Side-chain replacements in an antibody against PqqA binding protein

The target was PqqA binding protein from Gammaproteobacteria: MIENHHIINIAPLHRFQWEEAQQCFVILYPEGMVQLNPTAGEILRRCDGQRCVTDIVRDLQNTFPEGGNAIAADVSDFLEAAQEHGWISIK

The starting antibody Fv, numbered sequentially along each chain, was: VH: EVQLVQSGAEVKKPGSSVKVSCKASGGTFRSYSINWVRQAPGQGLEWMGGILLKFGIINYAQKFQGRVTITADESTSTAYMELSSLRSEDTAVYFCARPLRSFPAGFDIWGQGTMVTVSS VL: QSVLTQPPSASGTPGLRVTISCSGSSSNTGRSDVNWYQHLPGTAPKLLIHSNSKRASGVPDRFSGSKSGTSASLAISGLQSEDEADYYCAAYDYKLKGAVFGGGTKLTVL

The two are predicted to dock like this:
Amino acid sequence: MIENHHIINIAPLHRFQWEEAQQCFVILYPEGMVQLNPTAGEILRRCDGQRCVTDIVRDLQNTFPEGGNAIAADVSDFLEAAQEHGWISIK
Amino acid sequence: EVQLVQSGAEVKKPGSSVKVSCKASGGTFRSYSINWVRQAPGQGLEWMGGILLKFGIINYAQKFQGRVTITADESTSTAYMELSSLRSEDTAVYFCARPLRSFPAGFDIWGQGTMVTVSS
Amino acid sequence: QSVLTQPPSASGTPGLRVTISCSGSSSNTGRSDVNWYQHLPGTAPKLLIHSNSKRASGVPDRFSGSKSGTSASLAISGLQSEDEADYYCAAYDYKLKGAVFGGGTKLTVL
Repeated sequence: MIENHHIINIAPLHRFQWEEAQQCFVILYPEGMVQLNPTAGEILRRCDGQRCVTDIVRDLQNTFPEGGNAIAADVSDFLEAAQEHGWISIK
Repeated sequence: EVQLVQSGAEVKKPGSSVKVSCKASGGTFRSYSINWVRQAPGQGLEWMGGILLKFGIINYAQKFQGRVTITADESTSTAYMELSSLRSEDTAVYFCARPLRSFPAGFDIWGQGTMVTVSS
Repeated sequence: QSVLTQPPSASGTPGLRVTISCSGSSSNTGRSDVNWYQHLPGTAPKLLIHSNSKRASGVPDRFSGSKSGTSASLAISGLQSEDEADYYCAAYDYKLKGAVFGGGTKLTVL
């Protein structure tokens, strides 16, 4: 379970970037690529090995005030999916 | 209570494309991934890729990268799989499936399957 | 050339026990849970076991699963003629970033 104090980073051998050919955010890894929508991309952009989950939510709420309380749930849901697929590491 | 209903059988010529639909009923469409698995005659099950609409997550098996396109339409609760540049080896039953959780664990809900025949 | 290795066939006598093996690697069965499917020709696959050893809803308790290291096993006790089917193991592969299946085991009950 990912908790609010956990610090989130991109997993080793993975790269997060914008992909011009696909016009979306992606995660690149040695065997392939995963496409992401803007919501997932904005969350991953803040997974820098320095922000904890609380920091990520706060930054997103400041950047997207219209999202309100839904942002915390979206972050939690996304980070759980990302952990299940090995895209992120937690410390 | 969740069901996945797929489009009907198709007969295609080599070099063409096929687009199979998978309509979900019951449950929350955008919160679960829809995965595509195929079985060629006399062969085993083979995962092709999947989509989780909530986050726009789209992932393809390397074998199909460049030939498969997976999309979804939330307004109709329908996922689509399009396979291009068809060959006779693509003759198979194509299934859509959903995992127990939001992403790839055991698939507990399966569509009925769509037979795609590629013949000259 | 399936990612997970299963025997291509198995057979058993009604009332007895049969096991079906599944062998993977550190990137799949060694790291993720193993799932088992029953597949009858002309139907969709049916989830039997998830999370290595947990029976899916409606699955009789004569079906059981286990995992040790990178290997997993499906056991069927009290074998019945209706158990004649193809059986597949599956897992998530963290290197390939997708579901991977065994080649399937055709179980004959006789």

All structures and binding outcomes were predicted from computer models, and none was measured.

The first trial put tyrosine in place of H:Phe55 and asparagine in place of L:Tyr94 (H: and L: mark the binder's heavy and light chains; unprefixed residues are the target's). H:Phe55 had hydrogen-bonded with Asn37 and rested against Thr39, Ala40, Asp77 and Phe78. L:Tyr94 had bonded to the Glu84 backbone and touched His85 and Gly86. The prediction flagged the pair as probably looser than the starting design. The new tyrosine bonded to the Phe78 backbone but left Thr39 and Ala40, while the shorter asparagine hardly reached the target. Either loss could have mattered.

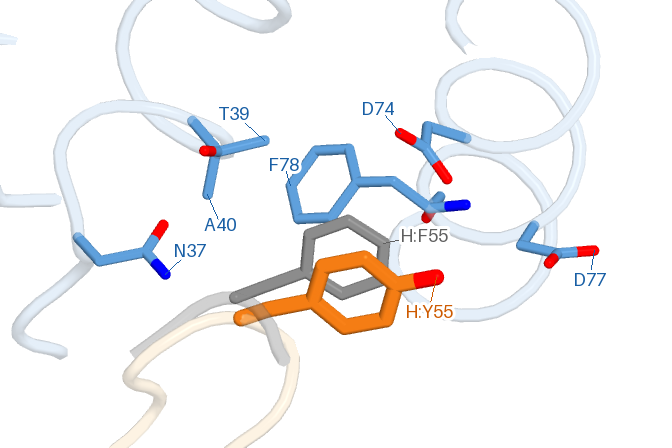
Tyrosine in place of H:Phe55 near Asn37, Asp77 and Phe78, with the old side chain gray, the new one orange and target residues blue. Dashes in these pictures mark polar contacts in a single prediction; some don't hold up in repeat predictions, and the text doesn't count them.

The second trial put asparagine in place of H:Ile57, which lay against Trp87, and glutamine in place of H:Phe103, which grazed Glu84. With both adopted, the target was expected to be held far more weakly. The asparagine touched Leu36 and Trp87, but H:Lys54 and H:Phe55 each lost a hydrogen bond to Asn37. This disturbance of CDR-H2 apparently outweighed gains elsewhere.

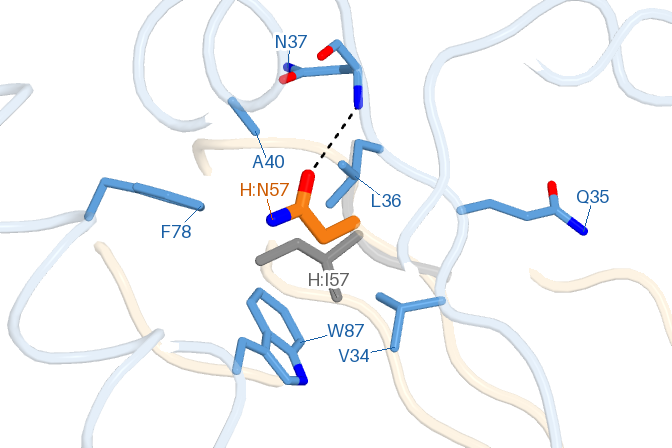
Asparagine in place of H:Ile57, with Leu36, Asn37 and Trp87.

The third trial put lysine in place of H:Phe55, beside Phe78, and serine in place of L:Tyr92, which touched His85 and bonded to its backbone. For this binder, the pair greatly hindered predicted binding. No reliable pose emerged, so contacts could not explain the result, though removing two aromatic rings from the interface was a plausible cause.

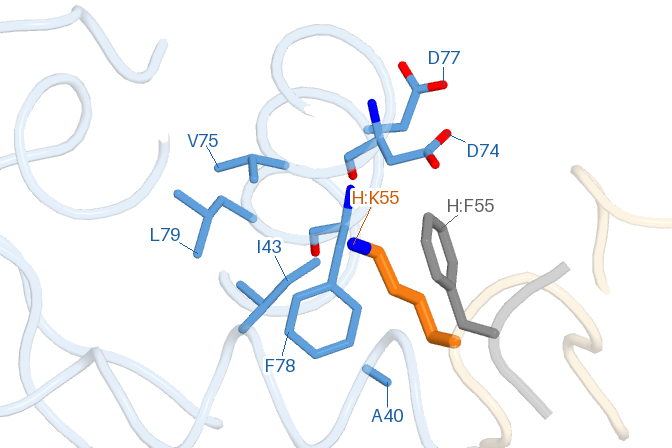
Lysine in place of H:Phe55, overlaid on the earlier pose beside Asp74, Asp77 and Phe78.

The fourth trial put leucine in place of H:Phe55, again removing the ring beside Phe78, and tryptophan in place of H:Arg101, which had no lasting target contact. Through these replacements, modelled affinity fell sharply. The binder could not be placed with confidence. Leucine may have filled the ring's space poorly, or the bulky tryptophan may have disturbed CDR-H3.

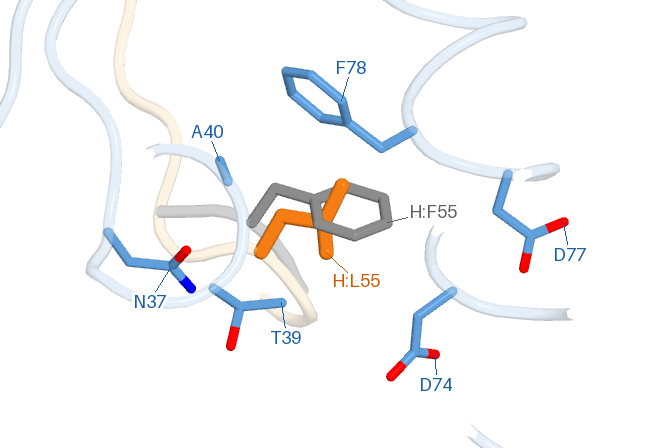
Leucine in place of H:Phe55, overlaid on the earlier pose beside Thr39, Ala40 and Phe78.

The fifth trial put tyrosine in place of H:Gly56, which skimmed Gln35, Leu36 and Asn37, and proline in place of H:Ile57, which touched Trp87. The change badly hurt predicted binding, and the pose was uncertain. Glycine permits unusual backbone angles whereas proline restricts them, so either replacement could have distorted the loop.

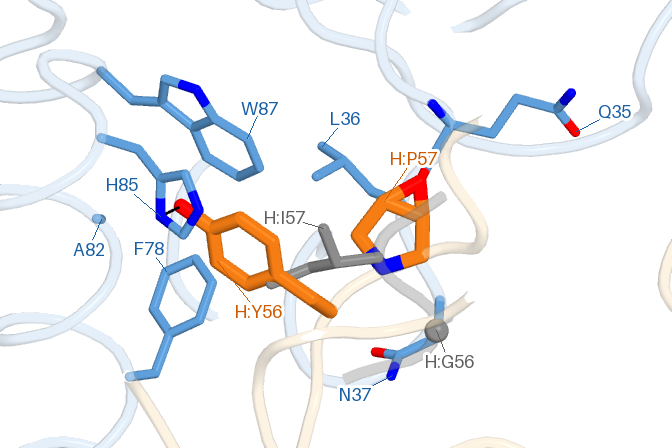
Tyrosine in place of H:Gly56 and proline in place of H:Ile57, with Gln35, Asn37 and Trp87.

The sixth trial put isoleucine in place of H:Leu52, which had no persistent contact, and glycine in place of L:Lys97. That lysine had touched His14, Tyr29 and Trp87 and hydrogen-bonded to His14 and the backbones of His85 and Gly86. The prediction flagged this pair as probably tighter, and it displaced the starting design as the best design so far. The isoleucine only brushed His85 and the glycine Tyr29, while H:Ile57 gained contact with Phe78. These contacts did not readily explain the gain. Perhaps confining a charged, flexible lysine had cost more than its bonds repaid.

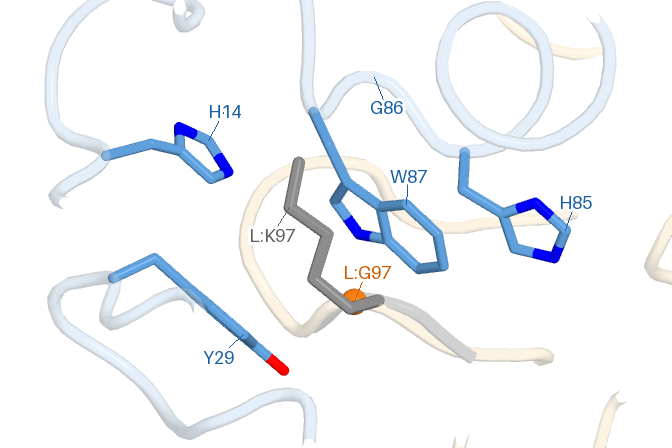
Glycine in place of L:Lys97, with His14, Tyr29 and Trp87.

The seventh trial put aspartate in place of L:Leu96, which touched Glu31 and bonded through its backbone to Tyr29, and leucine in place of L:Gly97, which grazed Tyr29. With these adopted, the target was expected to be held much more weakly. No dependable pose was found. Repulsion between aspartate and Glu31 was one possible cause, and crowding by the new leucine another.

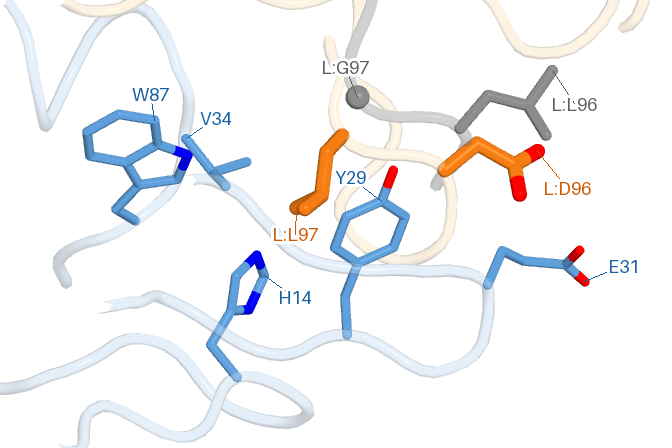
Aspartate in place of L:Leu96 and leucine in place of L:Gly97, with Tyr29, Glu31 and Trp87.

The eighth trial put arginine in place of H:Phe55, still seated against Ala40 and Phe78, and isoleucine in place of H:Pro104, which touched His85. For this binder, the combination severely hindered computed binding. The pose was unresolved, but a charged group seemed a poor match for the ring's partly nonpolar surroundings.

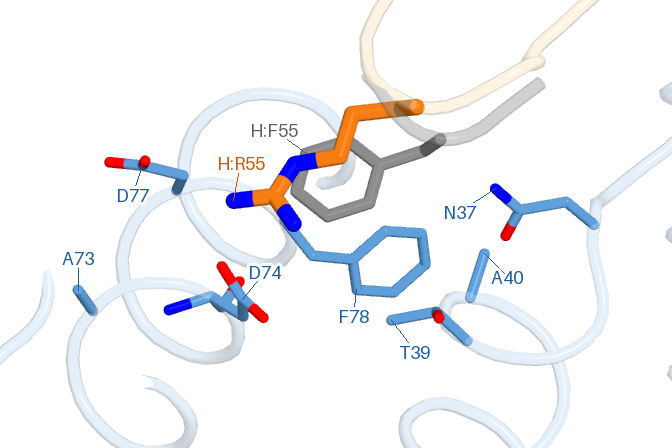
Arginine in place of H:Phe55, overlaid on the earlier pose beside Asp74, Asp77 and Phe78.

The ninth trial put isoleucine in place of H:Pro104, next to His85, and asparagine in place of L:Ser53, which made no stable contact. Through these replacements, predicted affinity rose, and both were carried forward. The isoleucine touched Glu84 and His85, H:Phe103 settled against Ala81 and Glu84, and both residues bonded through their backbones to Glu84. Contacts from H:Phe55 to Thr39 and H:Ile57 to Phe78 were lost, as was the L:Tyr92 bond to His85. Since the asparagine stayed off the target, a better-seated CDR-H3 was the likelier explanation, though neither replacement was tested alone. The result also pointed to arginine as the eighth trial's problem.

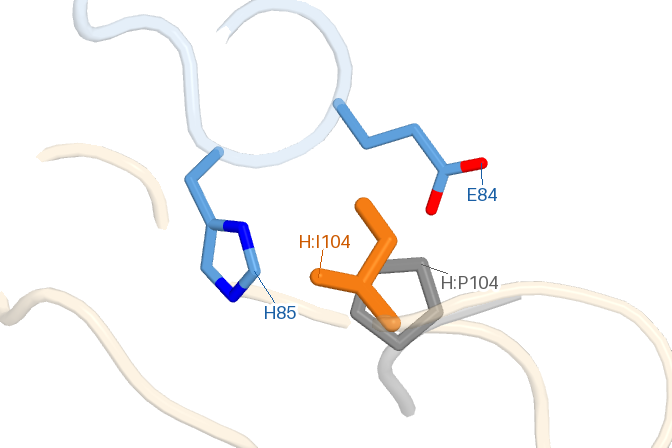
Isoleucine in place of H:Pro104, with Glu84 and His85.

The tenth trial put leucine in place of H:Ile58, which touched Gln35 and shared a backbone-to-backbone hydrogen bond with it. The change was about neutral for predicted binding and was not kept. Leucine preserved both interactions, presumably because it is similar in size and the bond did not involve the side chain.

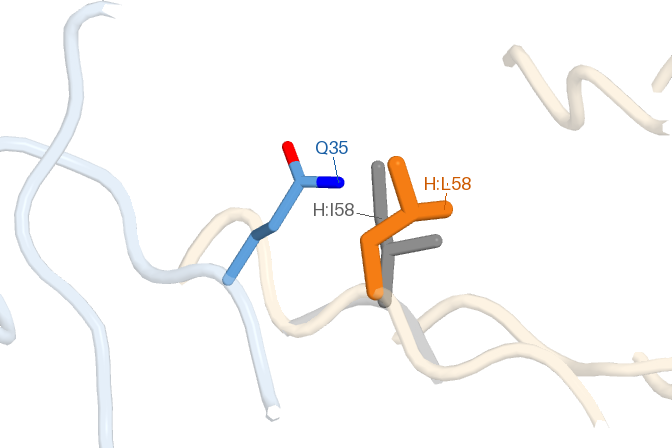
Leucine in place of H:Ile58, with Gln35.

The eleventh trial put leucine in place of H:Phe55, then bonded to Asn37 and touching Asp77 and Phe78, and phenylalanine in place of L:Tyr92, which lay on His85. The prediction flagged the pair as probably looser than the best design so far. Both new residues kept their packing partners, but the bond to the Asn37 backbone shifted to H:Gly56, and H:Lys54 lost its Asn37 bond and its salt bridge with Asp74. The smaller leucine may have let CDR-H2 slip.

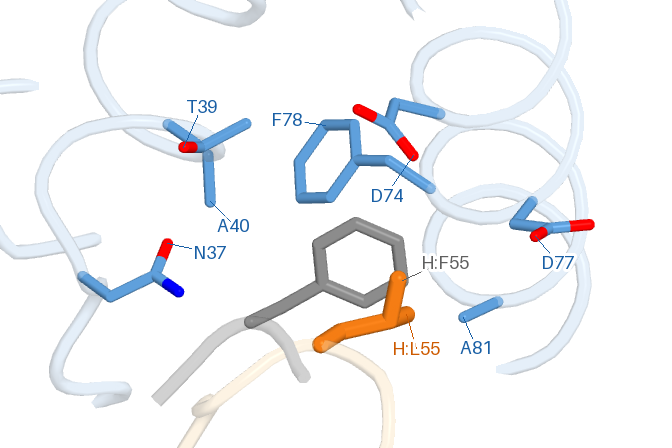
Leucine in place of H:Phe55, with Asn37, Asp74, Asp77 and Phe78.

The twelfth trial put leucine in place of H:Phe55 and threonine in place of H:Ile58, whose backbones paired with Asn37 and Gln35 respectively. With both adopted, the target was expected to be held far more weakly. There was no trustworthy pose to inspect, but altering two supports of one loop may have unseated it.

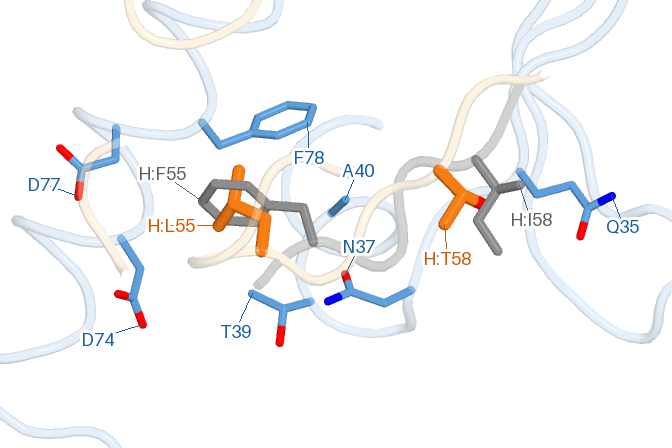
Leucine in place of H:Phe55 and threonine in place of H:Ile58, with Gln35, Asn37 and Phe78.

The thirteenth trial put alanine in place of H:Gly56, which skimmed Gln35 through Asn37, and phenylalanine in place of L:Gly97, which grazed Tyr29. For this binder, the pair hindered predicted binding. The alanine made only glancing contact, while the new ring lay against His14, Tyr29 and Trp87. Despite further gains, including a salt bridge from H:Arg30 to Glu80, H:Ile58 lost its Gln35 bond and CDR-H3 lost contacts with Glu84 and His85. Added bulk may have shifted the binder, trading useful contacts for poorer ones.

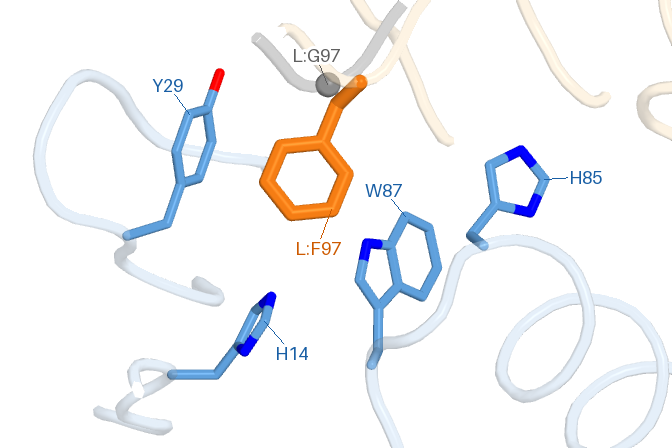
Phenylalanine in place of L:Gly97, with His14, Tyr29 and Trp87.

The fourteenth trial put alanine in place of H:Ile57, which rested on Trp87. Through this single replacement, predicted affinity rose, and the alanine was kept. It only brushed Val34, Gln35, Leu36 and Trp87, but H:Phe55 regained its Thr39 contact and a hydrogen bond to Asn37. A small nonpolar side chain probably gave the loop room to settle.

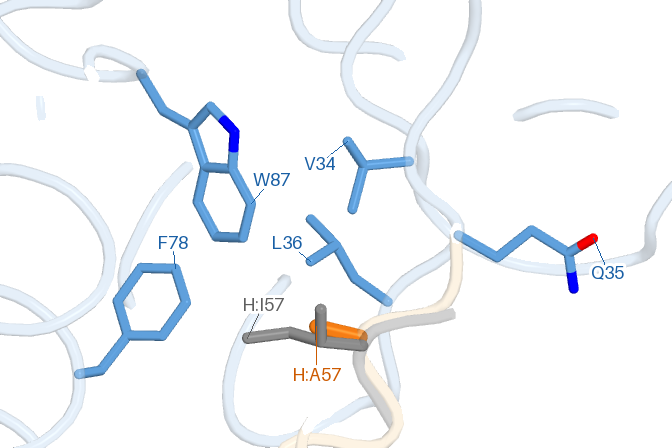
Alanine in place of H:Ile57, with Val34, Leu36 and Trp87.

The fifteenth trial put aspartate in place of H:Asn59, which touched Val34, and glutamine in place of L:Tyr94, which touched His85 and bonded to the Glu84 backbone. The change greatly hurt modelled binding. The aspartate kept Val34 and bonded to Tyr29, but L:Leu96 lost its own Tyr29 bond, and the glutamine lay against His14 instead of Glu84 and His85. H:Phe55 also lost an Asn37 bond, and H:Phe103 left His85. As in the first trial, losing the tyrosine plausibly contributed.

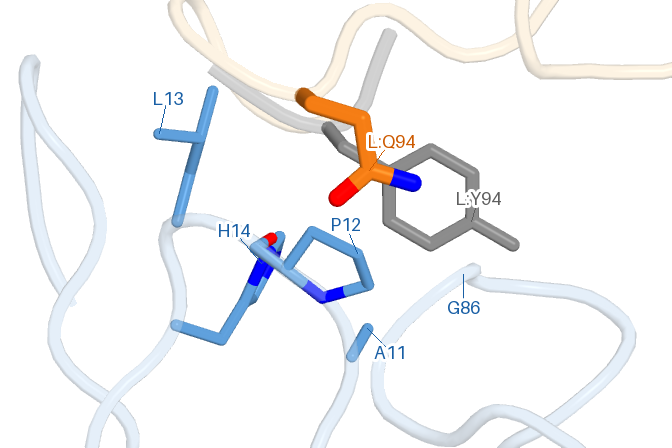
Glutamine in place of L:Tyr94 near His14 and Gly86, with the earlier binder overlaid on the new pose.

The sixteenth trial put lysine in place of H:Phe55, which bonded with Asn37 and touched Thr39, Ala40, Asp77 and Phe78. The prediction flagged it as probably far looser than the best design so far. No credible pose emerged, but here the loss belonged to one replacement. Even with Asp74 and Asp77 nearby, a positive charge apparently could not make up for the ring's packing.

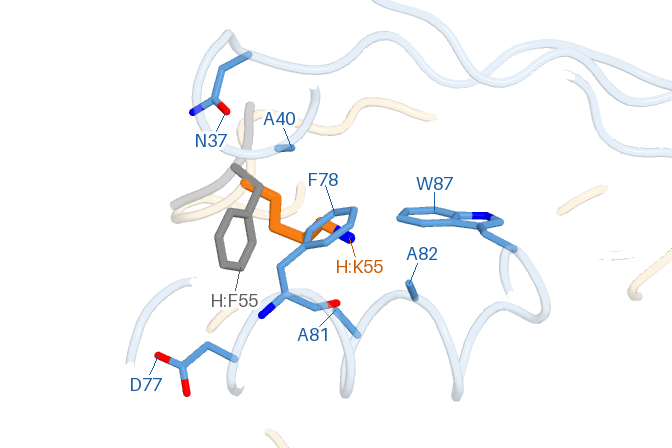
Lysine in place of H:Phe55, overlaid on the earlier pose beside Ala40, Asp77 and Phe78.

The best design overall came from the fourteenth trial and was predicted to bind far better than the start, with a confidently modelled interface. It carried isoleucine in place of H:Leu52, alanine in place of H:Ile57, isoleucine in place of H:Pro104, asparagine in place of L:Ser53 and glycine in place of L:Lys97.

Its sequence was: VH: EVQLVQSGAEVKKPGSSVKVSCKASGGTFRSYSINWVRQAPGQGLEWMGGIILKFGAINYAQKFQGRVTITADESTSTAYMELSSLRSEDTAVYFCARPLRSFIAGFDIWGQGTMVTVSS VL: QSVLTQPPSASGTPGLRVTISCSGSSSNTGRSDVNWYQHLPGTAPKLLIHSNNKRASGVPDRFSGSKSGTSASLAISGLQSEDEADYYCAAYDYKLGGAVFGGGTKLTVL

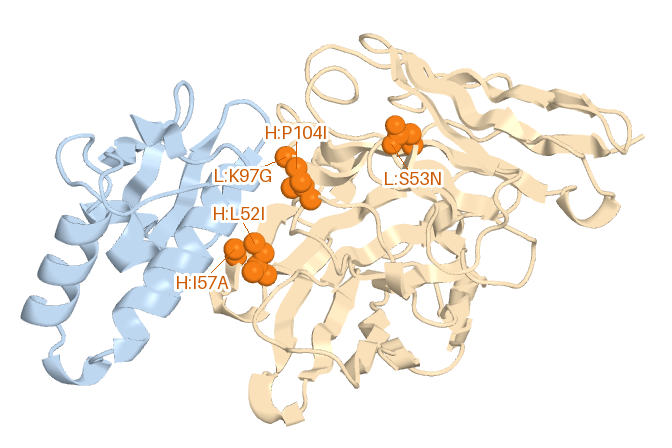
The final complex, with the target pale blue, the binder pale orange and side chains that differ from the start as orange spheres.

The predictions favored a binder anchored by CDR-H2, with H:Phe55 against Thr39, Ala40, Asp77 and Phe78, a positive H:Lys54 pairing with Asp74 and Asp77, and backbone bonds to Asn37 and Gln35. They preferred a small alanine at H:57 and accepted isoleucine or leucine at H:58. Around Glu84 and His85 they favored hydrophobic H:Phe103 and H:Ile104 alongside aromatic L:Tyr92 and L:Tyr94, and near Tyr29 they favored L:Leu96 followed by glycine, although these preferences came from paired replacements.

The clearest thing to avoid was replacing H:Phe55, especially with a positive residue. Paired trials also argued against enlarging H:Gly56 or L:Gly97, putting proline or asparagine at H:57, putting aspartate at H:59 or L:96, and exchanging L:Tyr94 for an amide side chain. Overall, the predictions favored side chains that let the anchoring loops sit well, even when those side chains touched the target less.